# Fitting a minibinder to a Cro/CI family transcriptional regulator

This site on a Cro/CI family transcriptional regulator sets an exposed strand edge and hydrophobic side chains among charged residues. A binder has to match backbone hydrogen bonds and cover nonpolar surface while accommodating those charges. All structures and binding changes here are computed, and none comes from a laboratory measurement.

Target sequence: MTYDEKEHENLKRNSDPFEEHAKGSSFSERLGSVLGSKSGRAFSKEIGISYSTLHNYLSGVSSPTLDNLITLADKTGVSIEWLATGRGDEVREVKALYNAGLDIEEFALIPGYRIQVSAGHGALNPEQLEPSRFLAFRRKWLKFRGFNESELAIVWAKGDSMEPTIHSNDTLVVHLGRNNPADGHIYIFRDGDNLFVKRFQNMLGTWRLISDNNFYRDLDVPKQEQHQFEVVGQVVHIAKDIGD

Starting binder, 65 residues: SSNRMYLWRITVTDKDGKKYTGEPLATPAKSGEIRFKQKNFVAVMRPSDGKLTSDQIDSIVIDRL

Predicted structure:
């Protein structure tokens, strides 16, 4: 009919070089690209659509309901227009996606400063320092720990005085709002230009700053000398890079 | 002063240890605040052979170049 025929001067033939939309992807292909390497069963559980329904969408057997199309777009951060039609931007408009808060709102970015604890340099005054790194933490984890993201900063350990608890180059998450030291917890201390990490013990008004590495002696700070030290904050999380 | 532009790179590591990097972005690091468009995150999280999902992510690191 039209195909052995659409041949030459028929406007119905696929010889029109300007109909580039005819080579667009199908809904099932677009959904497959959004799924990526994730299994369909795991994806269906995450989004709340039955696996059999999702499988029918991916294989091209059925089209989604409007509600399911909206759910798919919302859970994956793509635009409804692109998912449904292949037209427009795949990713939701920056302003709309940012305000919707899906993928971006899942993570908080915690600033990291190029200051090595025990290197004897640098203040943890964010107004005078520019961050050199950000680490993303899940907002669910911050809420679980009871942390406000604005109270956290990241620094790097240097030296071995807190081994095996902390190794050199470990990433330390410091809670800057916790500067009244409590027994058994680990703190960043500042003495002049020196930043160092120790475990704290109150010895009847004398501060004992404990090195977890037994090769190092503890430091006892009598009450009259304690004003020489600033308690910068509590180490509340340690991240270790292995395999480098 | 505080309006200085820096180049930043997003690196995502999945739970198998595979790393995915995006093209560098220029943005101010004013007051320690970084603004990224979700388009930049999606590009890093959507490699040519698939798309990372949130639960496959081990870490996200953003470095000043």
């Amino acid at each position: 009919m039209t195909y052995d025929e659409k041949e030459h001067e028929n406007l119905k033939r696929n010889s029109d070089p300007f109909e580039e939309h005819a080579k667009g992807s199908s809904f099932s292909e677009r959904l497959g690209s959004v799924l990526g390497s994730k299994s369909g069963r795991a994806f269906s559980k995450e989004i709340g659509i039955s696996y059999s329904t999702l499988h029918n969408y991916l294989s091209g057997v059925s089209s989604p309901t409007l509600d399911n199309l909206i759910t798919l777009a919302d859970k994956t951060g793509v635009s409804i227009e692109w998912l449904a039609t292949g037209r427009g931007d795949e990713v939701r408009e920056v302003k709309a996606l940012y305000n919707a808060g899906l993928d971006i709102e899942e993570f908080a970015l915690i600033p990291g400063y190029r200051i090595q604890v025990s290197a004897g340099h640098g203040a943890l005054n964010p107004e005078q320092l520019e961050p050199s790194r950000f680490l993303a933490f899940r907002r669910k984890w911050l809420k679980f720990r009871g942390f406000n993201e604005s109270e956290l900063a990241i620094v790097w350990a240097k030296g071995d005085s807190m081994e095996p608890t902390i190794h050199s180059n470990d990433t330390l998450v410091v809670h800057l709002g916790r500067n009244n030291p409590a027994d058994g917890h680990i703190y960043i201390f500042r003495d002049g230009d020196n930043l160092f990490v120790k475990r704290f013990q109150n010895m009847l008004g004398t501060w004992r700053l404990i090195s977890d590495n037994n090769f190092y002696r503890d430091l006892d700070v009598p009450k009259q000398e304690q004003h020489q030290f600033e308690v910068v904050g509590q180490v509340v999380h340690i991240a270790k890079d292995i395999g480098d | 002063s505080s309006n200085r532009m820096y180049l930043w790179r997003i690196t995502v590591t999945d739970k198998d240890g595979k790393k995915y990097t995006g093209e560098p972005l220029a943005t101010p690091a004013k007051s320690g605040e970084i603004r990224f468009k979700q388009k930049n995150f999606v590009a890093v999280m959507r490699p040519s052979d698939g798309k990372l999902t949130s639960d496959q992510i081990d870490s996200i690191v953003i470095d000043r170049l």

At the outset, binder residues 60–64 form a strand that pairs with target Ser132, Phe134 and Ala136. A binder helix lies against target Ile104, Leu109 and Phe134, and the following loop reaches target Arg138. Each mutant carries replacements in the binder and is compared with the running best, initially the starting design.

## The loops and the pairing strand

Binder Asp49 sits in a loop, with no steady target contact. Is predicted binding better after p.Asp49Lys, or not?

Result: Not. It is worse. Lys49 also finds no partner, but the binder shifts: its Ile34 trades target Phe134 for Leu102, and its Gln38 leaves target Ile104. The charge reversal may act indirectly, through the loop's shape.

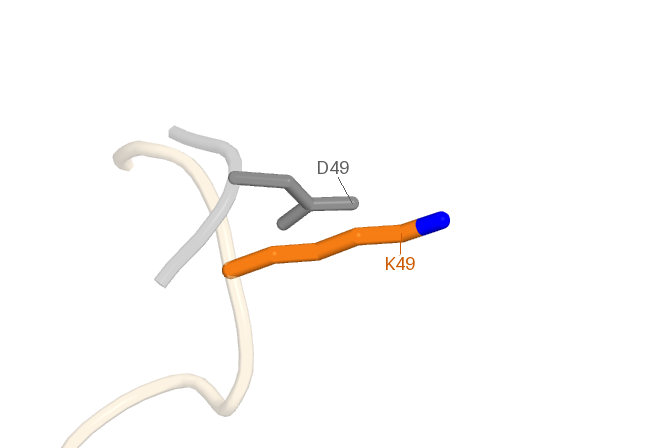
Close-up of p.Asp49Lys, with the old binder laid onto the new pose and no target residue near enough to draw; in close-ups, old side chains are gray, new ones orange and target residues blue. Throughout, dashed lines are the polar contacts of just the one model drawn; a bond that most other predictions lack is treated as absent in the text.

Binder Ser54, in the same loop, hydrogen-bonds to target Glu106 and Arg138. Can p.Ser54Arg be regarded as beneficial for predicted engagement of the target?

Result: No, it is highly detrimental, and no reliable pose emerges. Arginine is probably too long for a place that suits a small hydroxyl, and it could repel target Arg138.

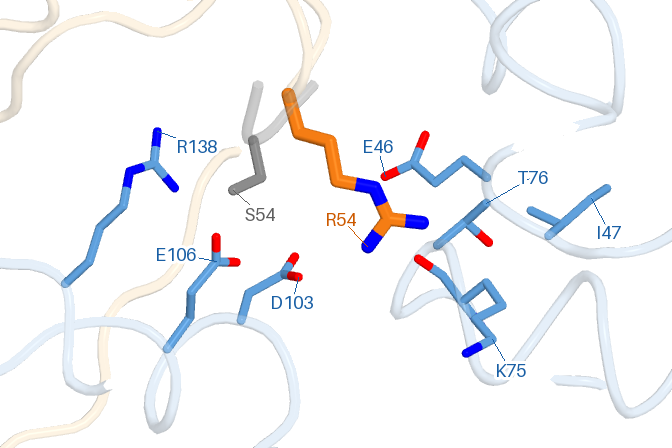
The p.Ser54Arg mutant on the earlier pose, with target Asp103, Glu106 and Arg138.

Binder Ile62, in the pairing strand, rests on target Leu109 and shares backbone hydrogen bonding with target Phe134. Does p.Ile62Lys help, hurt or leave predicted binding alone?

Result: It hurts badly, leaving the binder's placement uncertain. Lysine likely brings charge into a nonpolar contact and removes a branched side chain that favors strand geometry.

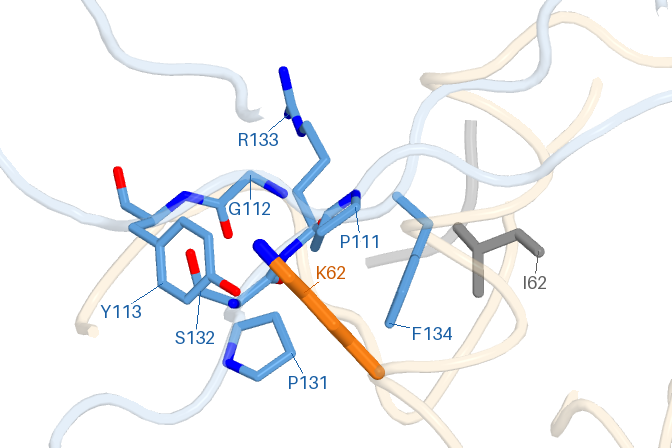
The p.Ile62Lys mutant on the earlier pose, near target Pro111, Arg133 and Phe134.

Binder Gly32, in the loop before the helix, only grazes target Pro131 and Phe134. What is the predicted binding consequence of p.Gly32Met?

Result: Decline, and a steep one. The mutant has no dependable pose. There may be no room for methionine, or the loop may need backbone angles that glycine adopts most easily.

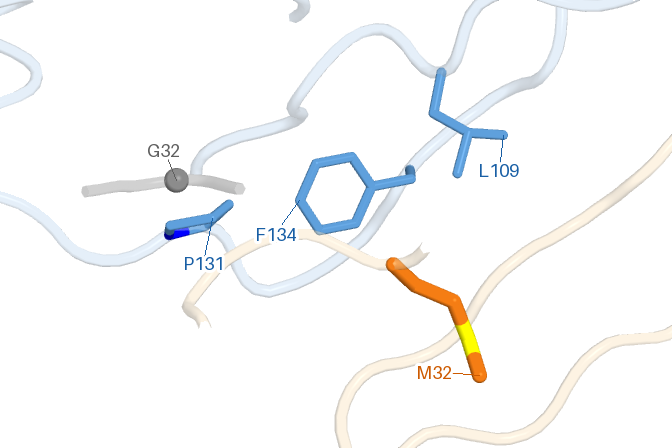
The p.Gly32Met mutant on the earlier pose, with target Leu109, Pro131 and Phe134.

## The first strand, the helix and the loop beside target Arg138

Binder Tyr6, in the first strand, lies against target Glu130 and hydrogen-bonds to it. Is p.Tyr6Met deleterious to predicted binding?

Result: Yes, deleterious, and the pose becomes uncertain. Methionine has neither the hydroxyl nor the flat ring, and either could matter.

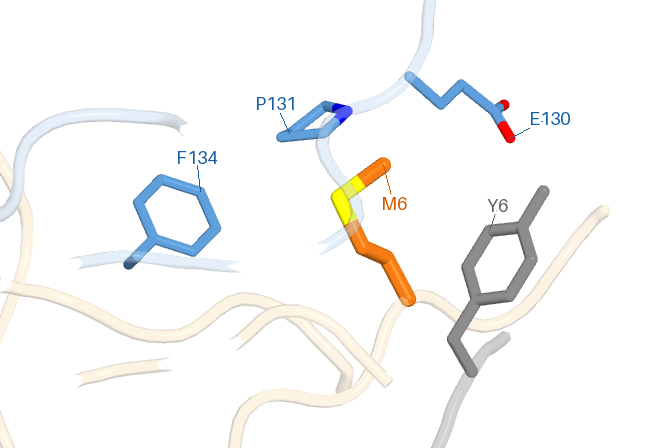
The p.Tyr6Met mutant on the earlier pose, with target Glu130, Pro131 and Phe134.

Binder Gln38, in the helix, touches target Ile104, while the backbone of binder Ile57, in the loop, hydrogen-bonds to target Arg138. Does p.Gln38Ile/p.Ile57Gln compromise predicted recognition of the target?

Result: Yes, recognition is severely compromised, with no trustworthy pose. One position loses a polar amide and the other a hydrophobic side chain, but this mutant cannot apportion the blame.

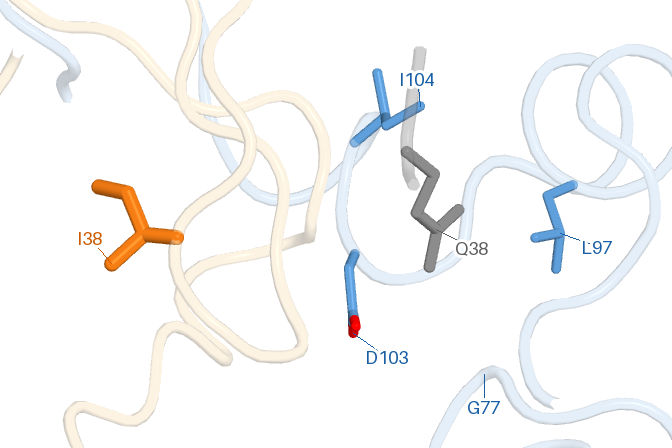
The p.Gln38Ile replacement from the double mutant, on the earlier pose, near target Leu97, Asp103 and Ile104.

Binder Asp55, in the loop, makes only glancing contact with target Arg138. Is binding expected to be better after p.Asp55Glu, or not?

Result: Better, yes, and this mutant becomes the running best. The pose shifts, yet Glu55 still only brushes target Arg138. The charge is kept on a longer side chain, but the contacts do not explain the gain.

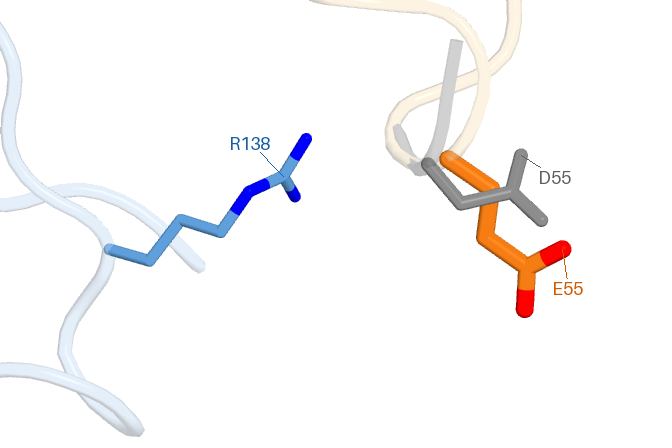
Close-up of p.Asp55Glu and target Arg138, with the old binder laid onto the new pose.

Binder Asn40, in the helix, has no lasting target contact. Can p.Asn40Gln be regarded as beneficial for modelled engagement?

Result: No, it is detrimental. Gln40 reaches target Val94, but the binder moves, separating its Phe36 from target Phe134 and its Ile57 from target Phe107. The new contact apparently fails to repay the lost hydrophobic packing.

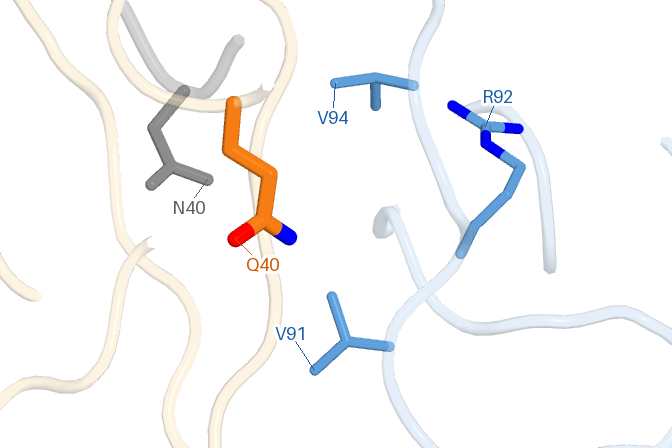
Close-up of p.Asn40Gln with target Val91, Arg92 and Val94.

Binder Met45, further along the helix, also lacks a steady partner on the target. How does p.Met45Phe rate for predicted binding: helps, hurts or neutral?

Result: It hurts greatly. Phe45 gains no steady contact, and the binder adopts a different pose. The rigid ring may disturb how the helix sits, though no direct contact accounts for the loss.

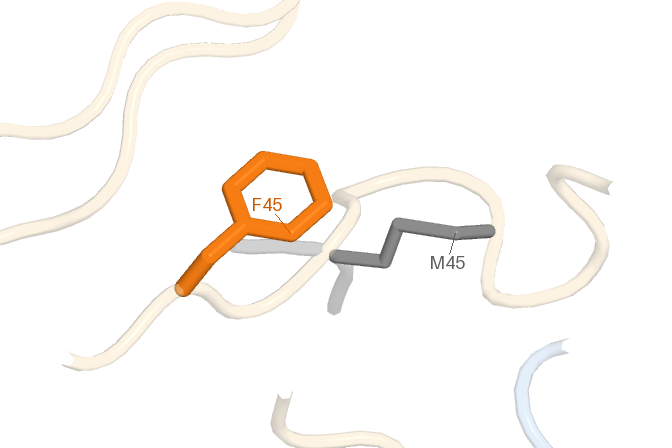
Close-up of p.Met45Phe, with the old binder laid onto the new pose and no target residue within drawing range.

In the running best, binder Tyr6 still hydrogen-bonds to target Glu130. What verdict describes the predicted binding consequence of p.Tyr6Arg?

Result: Decline, by a wide margin. Despite its opposite charge, Arg6 forms no steady contact with target Glu130. The pose shifts, and target Phe134 loses binder Ile34 and Phe36 while gaining Phe41. Together with the methionine mutant, this suggests that a flexible chain substitutes poorly for tyrosine's ring and hydroxyl.

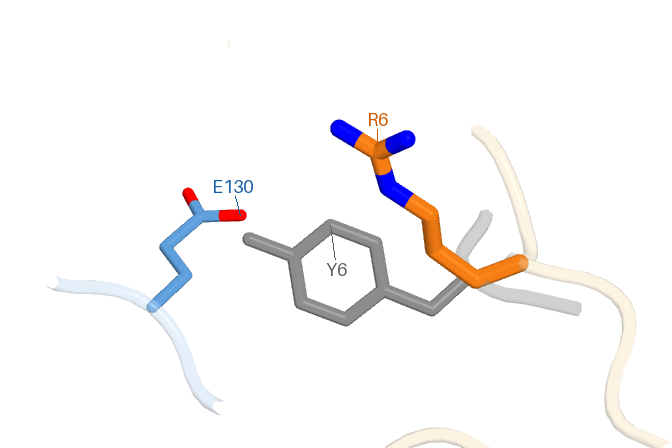
Close-up of p.Tyr6Arg and target Glu130, with the old binder laid onto the new pose.

## The helix and the loop that follows it

In the binder's helix, Lys37 skims target Ile104 and Lys39 has no steady partner. Is p.Lys37Arg/p.Lys39Tyr deleterious to computed binding?

Result: Yes, deleterious. Arg37 forms a salt bridge with target Glu105 but approaches the like-charged target Arg139, and Tyr39 settles on target Pro111 and Phe134. As the pose shifts, binder Ile34 and Phe36 leave that phenylalanine. Repulsion and displaced packing may both contribute, and neither replacement is tested alone.

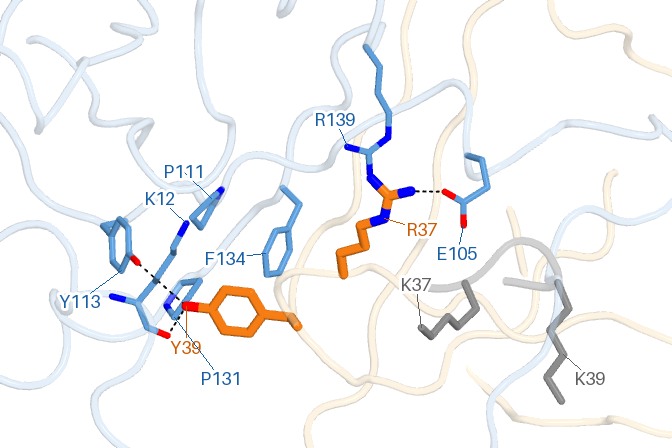
Close-up of p.Lys37Arg/p.Lys39Tyr with target Glu105, Pro111, Phe134 and Arg139, the old binder laid onto the new pose.

Binder Lys51, in the loop, leans on target Ala100. Does p.Lys51Glu compromise predicted recognition?

Result: Yes, recognition is compromised. Glu51 hardly reaches target Ala100, and binder Phe36 loses target Phe134 in the shifted pose. Lysine's longer hydrocarbon stem may pack better, or negative charge may suit this acidic neighborhood poorly.

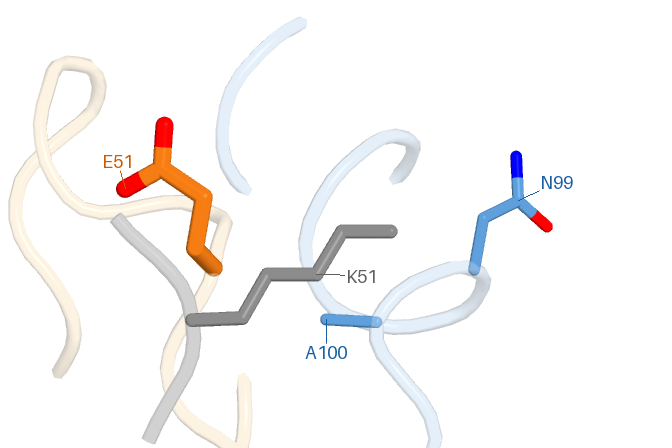
Close-up of p.Lys51Glu with target Asn99 and Ala100.

Binder Ile34, early in the helix, sits against target Phe134. Is predicted binding better after p.Ile34Thr, or not?

Result: Better, yes, so Thr34 joins Glu55 in the running best. The smaller, more polar residue makes no steady target contact. Packing from this position seems dispensable, but the contacts leave the improvement unexplained.

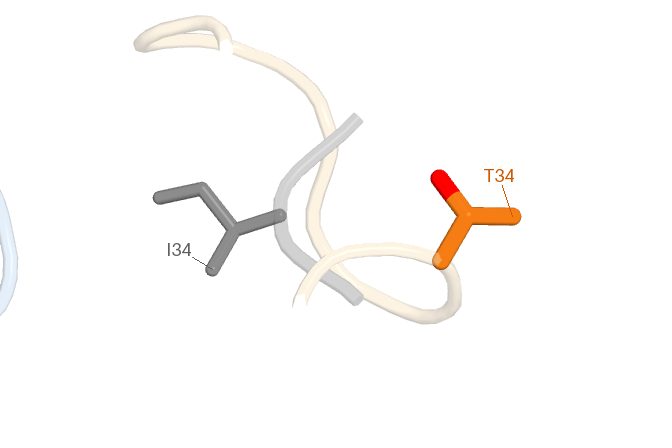
Close-up of p.Ile34Thr, with the old binder laid onto the new pose and no target residue close enough to show.

Neither binder Thr34 nor Pro47, at the far end of the helix, steadily touches the target. Can p.Thr34Ile/p.Pro47Ala be regarded as beneficial for predicted engagement?

Result: Yes, it is beneficial, and both replacements enter the running best. Ile34 just brushes target Ile104 and Glu105, and Ala47 has no steady contact. In the shifted pose, binder Trp8 meets target Ser132, binder Ala29 meets target Phe134, and binder Arg35 forms a salt bridge with target Glu90. Binder Gln38 and Leu52 give up hydrogen bonds to the target's backbone.

With Ile34 restored, this mutant differs from the earlier p.Asp55Glu design only by Ala47, which points to that replacement as helpful. Alanine supplies the backbone NH that proline lacks and may let the helix settle differently.

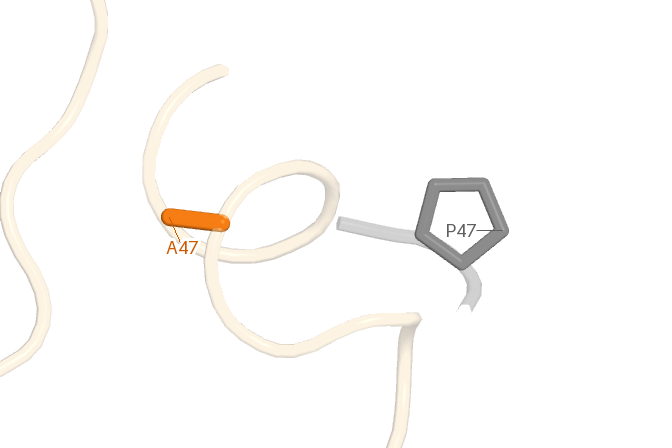
The p.Pro47Ala replacement from the double mutant, with the old binder laid onto the new pose and no target residue near enough to draw.

Binder Ile57 now lies on target Phe107, its backbone still hydrogen-bonded to target Arg138. Does p.Ile57Glu help, hurt or have no effect on predicted binding?

Result: It hurts severely, and no reliable pose is found. Although target Arg138 is nearby, a carboxylate is probably a poor cover for the phenylalanine ring. The earlier double mutant with Gln57 is consistent with a need for nonpolar bulk here.

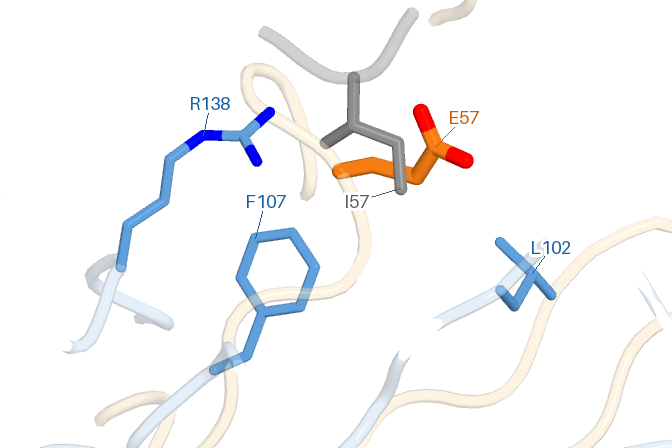
The p.Ile57Glu mutant on the earlier pose, with target Leu102, Phe107 and Arg138.

## The whole interface

The best design overall is p.Pro47Ala/p.Asp55Glu relative to the start. Its predicted binding is far better, and its interface is modelled with confidence.

Final binder: SSNRMYLWRITVTDKDGKKYTGEPLATPAKSGEIRFKQKNFVAVMRASDGKLTSEQIDSIVIDRL

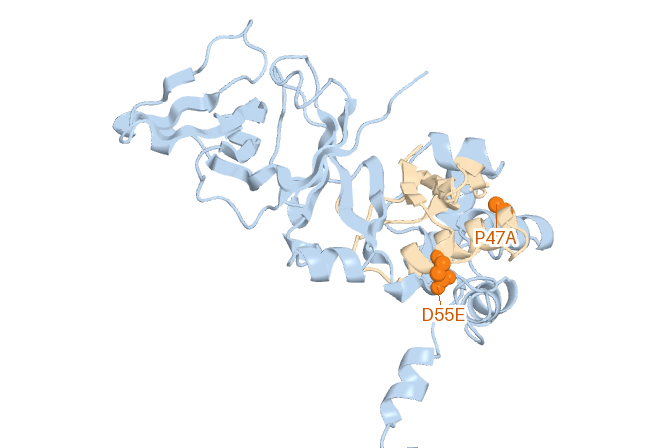
The final complex, with the target pale blue, the binder pale orange and side chains that differ from the start as orange spheres.

The predictions favor a binder strand at positions 60–64 paired with target Ser132, Phe134 and Ala136. Binder Ile57, Ile60 and Ile62 provide branched hydrophobic cover for target Phe107 and Leu109, while binder Asp63 pairs with target Arg133. The binder's Trp8 and Phe36 lie on target Phe134, and its Phe41 and Met45 on target Leu97.

Around this core, the predictions favor binder Tyr6 beside target Glu130, glycine at 32, a small serine at 54 and lysine at 51. Ala47 and Glu55 are preferred despite little direct contact. The changes to avoid are charge at binder positions 57 and 62, bulk at 32 and 54, a ring at 45, charge reversal at 49 or 51, and new contacts that come at the expense of existing hydrophobic packing.